# Tuning a minibinder against superoxide dismutase

The starting design was a 73-residue minibinder that laid its strands across those of a superoxide dismutase from Pseudomonadota, with one loop reaching toward neighboring target loops. All structures and binding outcomes here came from computation, and none was measured.

Target sequence: MKLSNQVLRSASALFLCALVASGNVFAGGHAKVKSTIKGSEGQDHGIVEFYGVPGGVLMDAQLKGLPPGEHAFHIHANGSCAPDFKAAGGHFNPKGVEHGLGVGKHAGTNPNIHVPANGSLRIEILNTKVSLNSGGDSDILNKSIILHAKGDDYTSQPSGAAGPRIACGVIEG

Starting binder sequence: MSAKEEVKDALKKLGITPESLYQNYLPDAGIYFILRFKSEEDLERFIDYIRKYNGDFEVVWFLERRVILKYIK

Co-folded model of the target and the binder:
């Protein structure tokens, strides 16, 4: 496919042909931004595709080969997964606030994902605290995605007691 | 009727079975639904229905076979 990692602007053209466009507020489509998710030994855990939307970023996570159960799904501050997942740094937190989900909490916190017994999951998640390719403080381009071994409890500092990092991918366009 | 039941009711009235329906509850921004349809035609029919017959939702974004709705009631 598709490139590529690079997919893209063609989708914008299609929507103009199909629908009444008077309420459409984004111009020029969206960046073809994606994160290839890998385990600590290079295992392929799938991809996350990113779409800039009015008021946030939509993440289409297409994941595989993960342990069943609840996992924290975070955006981290540094766009590096090597040599180990510590290179990703802490949670994406441009406002310098404490960890949690919701008002006044880390921008990089998404709701937990729930991986079925077969280890594969497709889920779409909206984050309204971040932006894509905006150039501003909330821009997640060149940051990273981290999956943790456990779920986020949304209250423990600094990371929601989510345990070790089990997968990582740089958010690249 | 809950926001999710309203979305499902609209789908039922149109005879549309989407590929996926995700509810996102965002404590700082409210309730959103992300739907992916089997075809662009189904998307068009659904958006048209929501805009004409259901004032409880805003169509926030759509592209190809996907739509994001925000519950505004």
């Amino acid at each position: 496919m598709k490139l590529s990692n690079q997919v893209l602007r063609s989708a914008s053209a299609l929507f103009l042909c199909a629908l009444v466009a008077s309420g459409n507020v984004f111009a020029g489509g969206h960046a073809k931004v994606k994160s290839t998710i890998k385990g600590s030994e290079g295992q392929d855990h799938g991809i996350v595709e990113f779409y800039g939307v009015p008021g946030g970023v939509l993440m289409d996570a297409q994941l595989k080969g993960l342990p069943p159960g609840e996992h924290a799904f975070h955006i981290h501050a540094n766009g590096s997964c090597a040599p180990d997942f510590k290179a990703a740094g802490g949670h994406f937190n441009p406002k310098g606030v404490e960890h949690g989900l919701g008002v006044g909490k880390h921008a990089g916190t998404n709701p937990n994902i729930h991986v079925p017994a077969n280890g594969s999951l497709r889920i779409e998640i909206l984050n309204t605290k971040v932006s894509l390719n905006s150039g501003g403080d909330s821009d997640i381009l060149n940051k990273s995605i981290i999956l943790h071994a456990k779920g986020d409890d949304y209250t423990s500092q600094p990371s929601g007691a989510a345990g070790p990092r089990i997968a990582c991918g740089v958010i690249e366009g | 009727m809950s926001a999710k039941e309203e979305v499902k009711d609209a789908l039922k009235k149109l005879g549309i079975t989407p590929e996926s329906l995700y509810q996102n509850y965002l404590p700082d921004a409210g309730i959103y639904f992300i739907l992916r349809f089997k075809s662009e035609e189904d998307l068009e029919r659904f958006i048209d229905y929501i805009r004409k017959y259901n004032g409880d939702f805003e169509v926030v974004w759509f592209l190809e076979r996907r739509v994001i709705l925000k519950y505004i009631k």

Binder W61, I34 and I68 covered a largely hydrophobic patch formed by target Y51, V53, P54 and L58. Binder R36 and R66 made salt bridges with target E124, and R66 also paired with target D60. In the binder loop, N24 hydrogen-bonded to the target backbone, while positions 26 to 29 lay along target G102, V103, L126 and T128.

Each trial made one or more substitutions in the current lead, the best binder up to that point.

## The strand face and its neighboring loop

Trial 1 changed Y to F at position 32. Here the substitution greatly raised predicted binding, and the variant became the current lead. Both rings rested on target L126, although the binder shifted. Phenylalanine lacks tyrosine's hydroxyl, so the gain may reflect removing a polar group from a nonpolar contact.

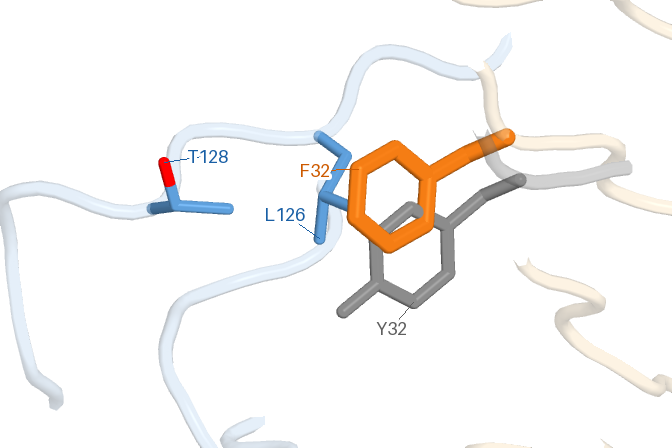
Y to F at position 32 near target L126 and T128, with the old side chain gray, the new one orange and target residues blue. Only one of the repeated predictions is pictured each time, with dashes for its possible hydrogen bonds; the description keeps to bonds found in a majority of the models.

Trial 2 combined R to K at position 66 with I to V at position 68. This variant was predicted to bind the target far worse and was dropped. Lysine kept the salt bridges to target D60 and E124 but lost the hydrogen bond to target Y51. Isoleucine had pressed against target V53 and L58, whereas the shorter valine only grazed target L58 and L126. Either loss could have contributed.

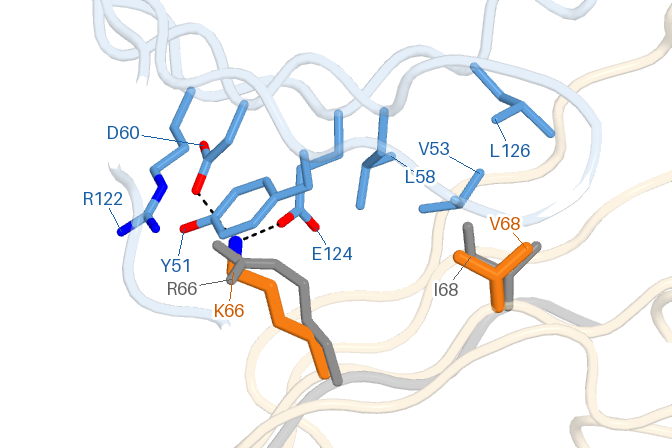
R to K at position 66 and I to V at position 68, with target Y51, V53, L58, D60 and E124.

Trial 3 paired L to Q at position 26 with R to K at position 66. For the modelled complex, this was an affinity-enhancing change, and both substitutions entered the current lead. Leucine had lain against target L126 and T128; glutamine reached target G102 and K129 and hydrogen-bonded to T128, including its backbone. Binder P27 gained a backbone hydrogen bond with target V103, while binder K66 kept a salt bridge only to target D60. Since lysine was acceptable here, the shortened position 68 became the likelier cause of the previous loss.

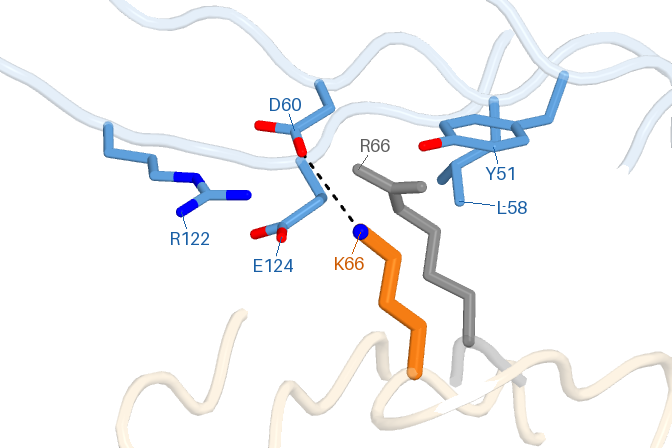
R to K at position 66, with target Y51, L58, D60, R122 and E124.

Trial 4 changed F to V at position 32 and E to Y at position 44. The predicted affinity roughly equalled that of the current lead, which was retained. Valine merely brushed target L126, where phenylalanine had covered target L126 and T128. Neither residue at helix position 44 made lasting contact. The contacts did not explain why losing the ring cost so little.

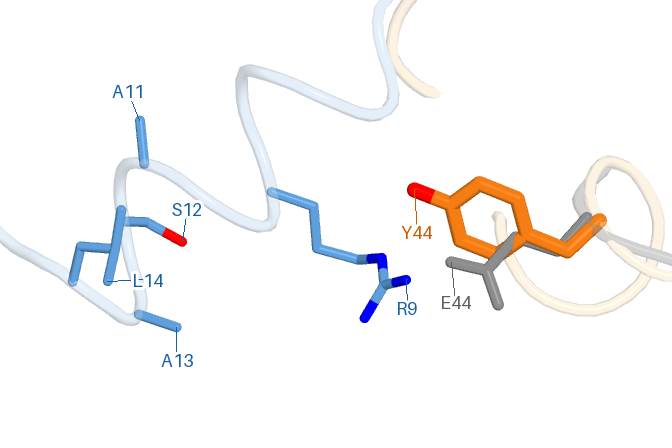
E to Y at position 44, with target R9, A11, S12, A13 and L14.

When it came to trial 5, Q to L at position 26 with F to W at position 62, predicted binding got much worse. Leucine returned to target L126 and T128 without glutamine's hydrogen bonds, and binder P27 lost its backbone bond to target V103. At position 62, a faint contact with target Q6 disappeared. A less well seated loop was a plausible cause, though neither substitution was tested alone, and neither was kept.

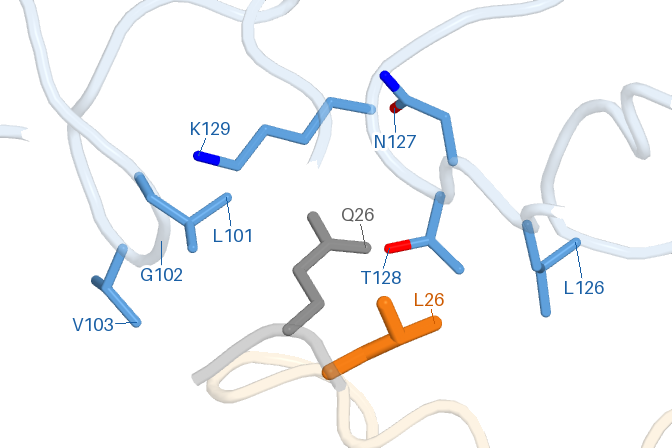
Q to L at position 26, with target L101 to V103 and L126 to K129.

## The second helix and third strand

Trial 6 introduced E to F at position 44 and V to Y at position 59. Here the pair sharply lowered predicted binding and was discarded. Neither position had steadily touched the target before. In a shifted pose, phenylalanine met target F15 and L16, and tyrosine met target L19 and V25, while binder Q26 left target G102 and K129. The new hydrophobic contacts may have drawn the binder out of a better placement.

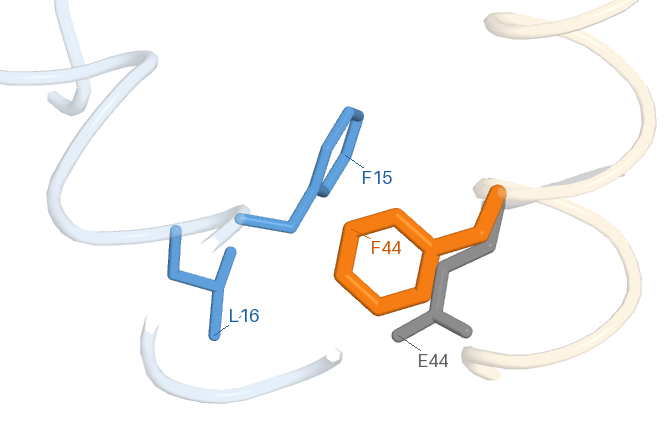
E to F at position 44 near target F15 and L16, with the old binder laid onto the new pose.

Trial 7 changed R to K at position 51 and L to M at position 63. The variant was predicted to bind about as well, so the current lead stood. Position 51 had no stable target contact with either residue, and methionine leaned on target Y51 as leucine had. These conservative substitutions apparently preserved the relevant chemistry.

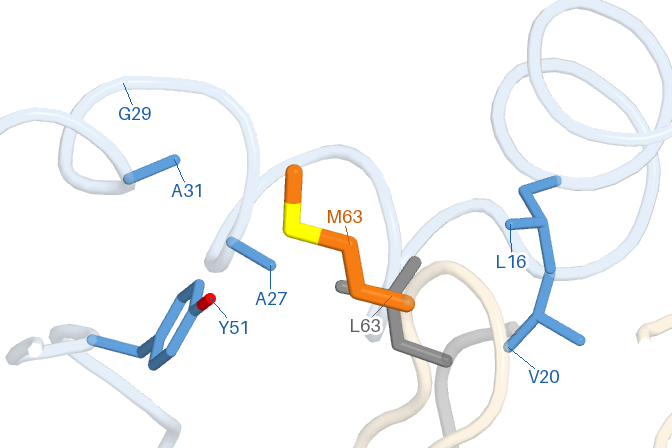
L to M at position 63, with target L16, V20, A27, G29, A31 and Y51.

## The binder loop and surrounding positions

Trial 8 changed only D to E at position 28. In the modelled complex, this was a strongly affinity-reducing change, and it was not kept. Glutamate retained aspartate's contact with target V103 and added a hydrogen bond to its backbone. However, the pose moved, and binder Q26 came away from target G102 and K129. The longer side chain may have displaced the loop, costing more than the new bond supplied.

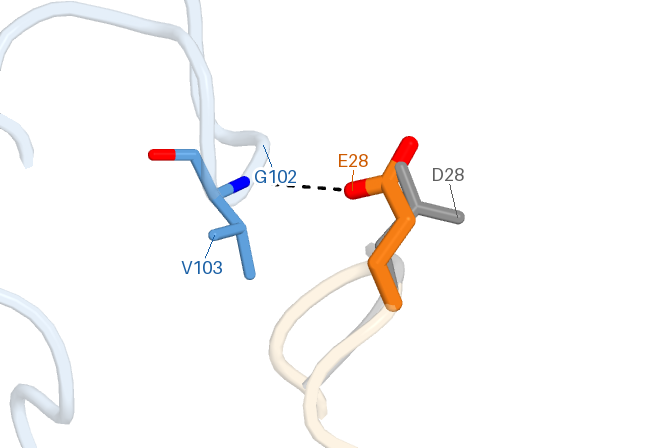
D to E at position 28, with target G102 and V103.

Trial 9 combined F to L at position 32 with V to A at position 59. The predicted affinity trailed far behind that of the current lead, which remained in place. Binder F32 had contacted target L126 and T128, while binder V59 had no steady partner on the target. The variant could not be placed reliably, so no new contacts were available to explain the loss. Because valine at position 32 had been tolerated in trial 4, ring removal alone seemed an insufficient explanation.

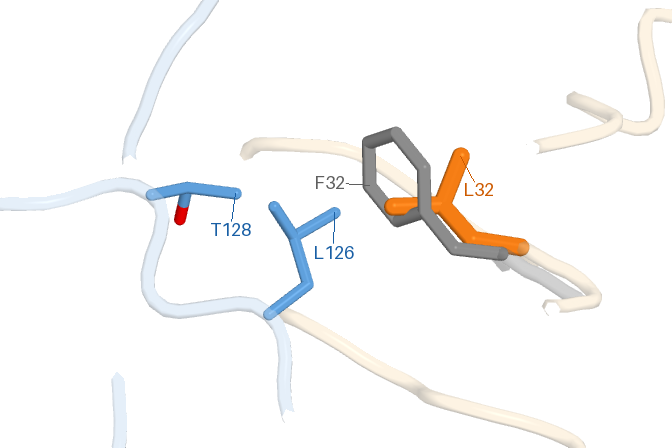
F to L at position 32, with target L126 and T128.

As for trial 10, E to F at position 40, predicted binding stayed about where it was, and the current lead was unchanged. Glutamate had only skimmed target L14, and phenylalanine found no lasting contact. This helix position probably contributed little to the interface.

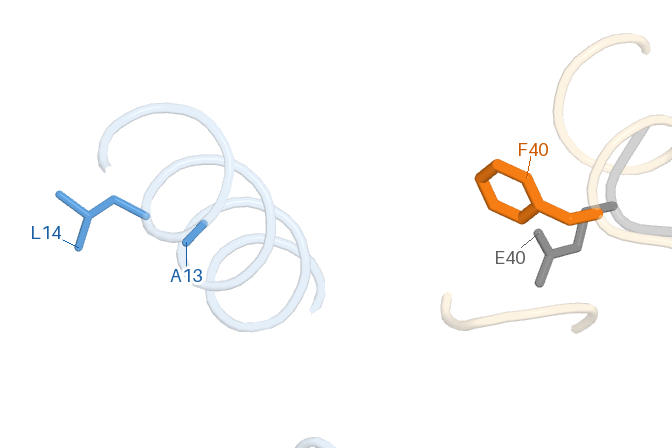
E to F at position 40, with target A13 and L14.

Trial 11 changed N to F at position 24. Here the substitution lowered predicted binding steeply and was rejected. Asparagine had nestled against target L126 and hydrogen-bonded to its backbone; with phenylalanine, no dependable binding arrangement emerged. The bulky ring cannot make that bond, suggesting that a compact polar side chain helped anchor the loop.

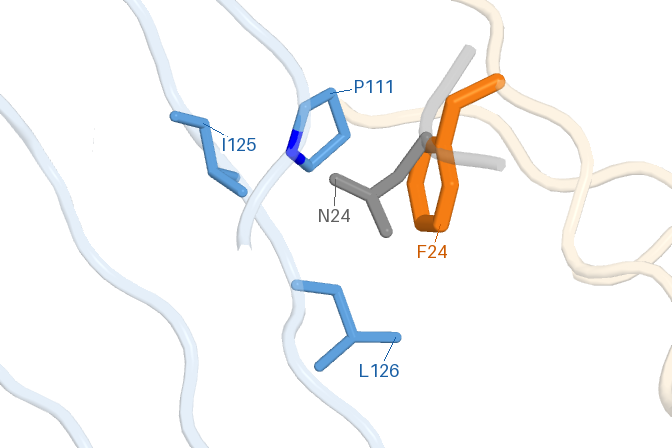
N to F at position 24, with target P111, I125 and L126.

Trial 12 paired Q to M at position 26 with D to G at position 28. The variant was predicted to bind better and became the current lead. Methionine gave up the hydrogen bonds to target T128, kept contact with target G102 and K129, and added target L101 and N127. Glycine left only a light touch on target V103, where aspartate had packed. A flexible nonpolar chain may have fitted well between the target loops, and glycine may have eased the binder's turn, but their effects were not separated.

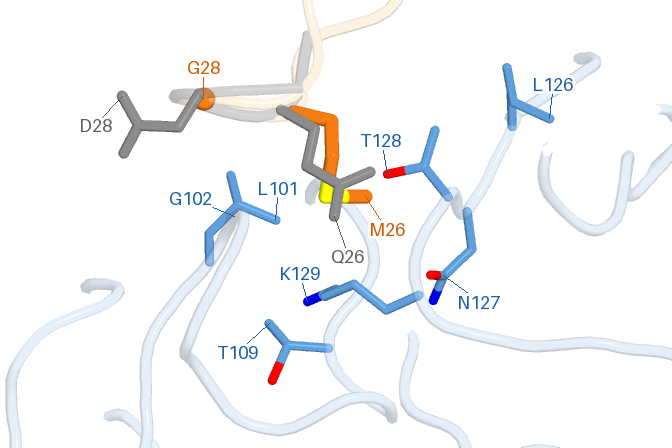
Q to M at position 26 and D to G at position 28, with target L101, G102, T109 and L126 to K129.

## The acidic patch and the target backbone

Trial 13 changed K to Y at position 66. For the computed complex, this was an affinity-reducing change, so lysine stayed. Tyrosine lay against target Y51, L58, D60 and E124 and hydrogen-bonded to both acids, but lysine's salt bridge to target D60 was gone. Positive charge appeared to suit this patch better than broader neutral contact, despite the nearby target R122.

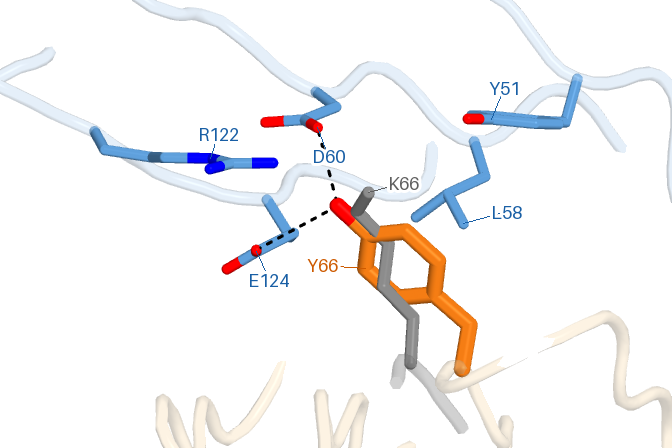
K to Y at position 66, with target Y51, L58, D60, R122 and E124.

Trial 14 introduced N to Y at position 24 and D to N at position 56. The expected affinity fell far short of the current lead's, and both were dropped. Tyrosine rested on target P111, abandoning asparagine's hydrogen bond to the backbone of target L126, and binder M26 lost target N127. Position 56 made no steady contact in either form. Together with trial 11, this pointed toward position 24 as the likely cause.

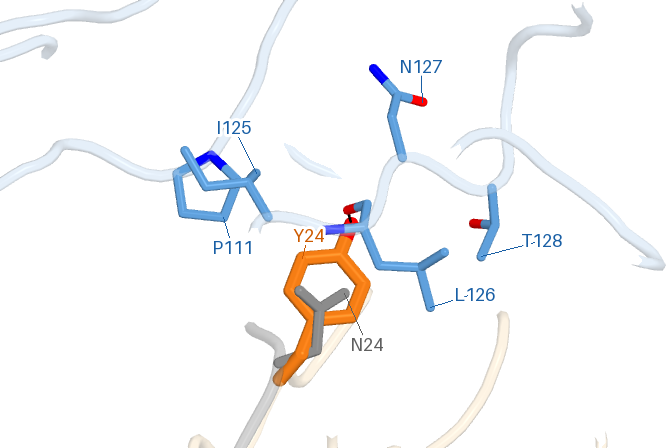
N to Y at position 24, with target P111 and I125 to T128.

When it came to trial 15, A to H at position 29 with K to G at position 66, predicted binding got far worse, and the current lead held. Histidine kept alanine's contact with target T128, hydrogen-bonded to it and reached target V103. Glycine surrendered lysine's contacts with target D60 and E124. Losing the charge was consistent with trial 13, although the larger histidine might also have disturbed the loop.

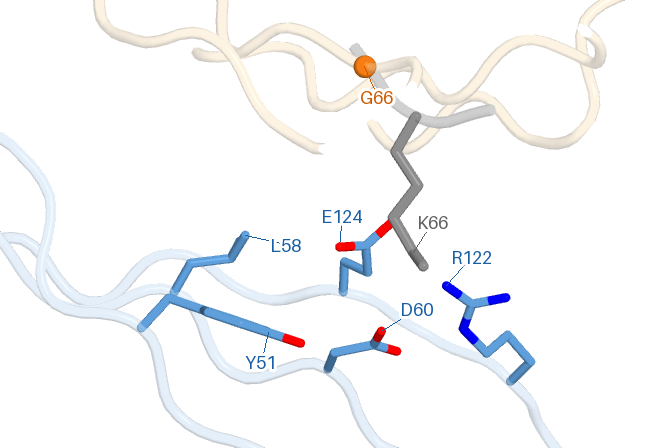
K to G at position 66, with target Y51, L58, D60, R122 and E124.

Trial 16 combined N to F at position 24 with E to R at position 40. Here the pair greatly lowered predicted binding and was set aside. Asparagine had held the backbone of target L126, while glutamate had no stable target contact. The variant yielded no reliable pose, echoing trial 11, so phenylalanine was probably enough to explain the result.

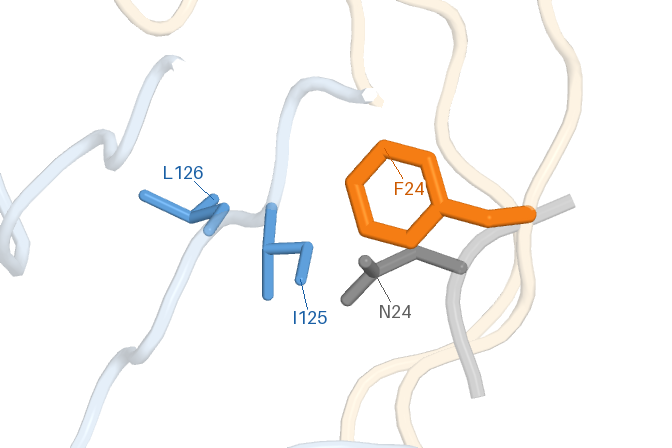
N to F at position 24, with target I125 and L126.

## The interface as a whole

The best design came from trial 12. It had a confidently modelled interface and was predicted to bind far better than the start. Its net substitutions were L to M at position 26, D to G at position 28, Y to F at position 32 and R to K at position 66.

Final binder sequence: MSAKEEVKDALKKLGITPESLYQNYMPGAGIFFILRFKSEEDLERFIDYIRKYNGDFEVVWFLERKVILKYIK

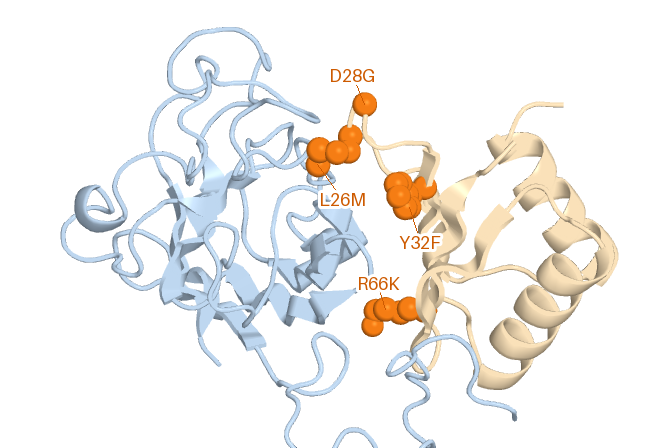
The final complex, with the target pale blue, the binder pale orange and side chains that differ from the start as orange spheres.

In the binder loop, the predictions favored asparagine at position 24 to hold the backbone of target L126, and methionine at 26, paired with glycine at 28, to fit against the target loops. On the binder strands, they favored phenylalanine over tyrosine at 32 and a positive residue at 66 facing target D60. Binder I34, W61 and I68 covered the hydrophobic patch around target L58, and binder R36 paired with target E124, though of these only position 68 was varied.

The predictions argued against aromatic residues at binder position 24, glutamate at 28 and loss of charge at 66. Less certainly, they disfavored shortening position 68 or adding aromatic bulk at both 44 and 59. Extra contacts did not help when they came at the expense of the loop's fit or the salt bridge to target D60.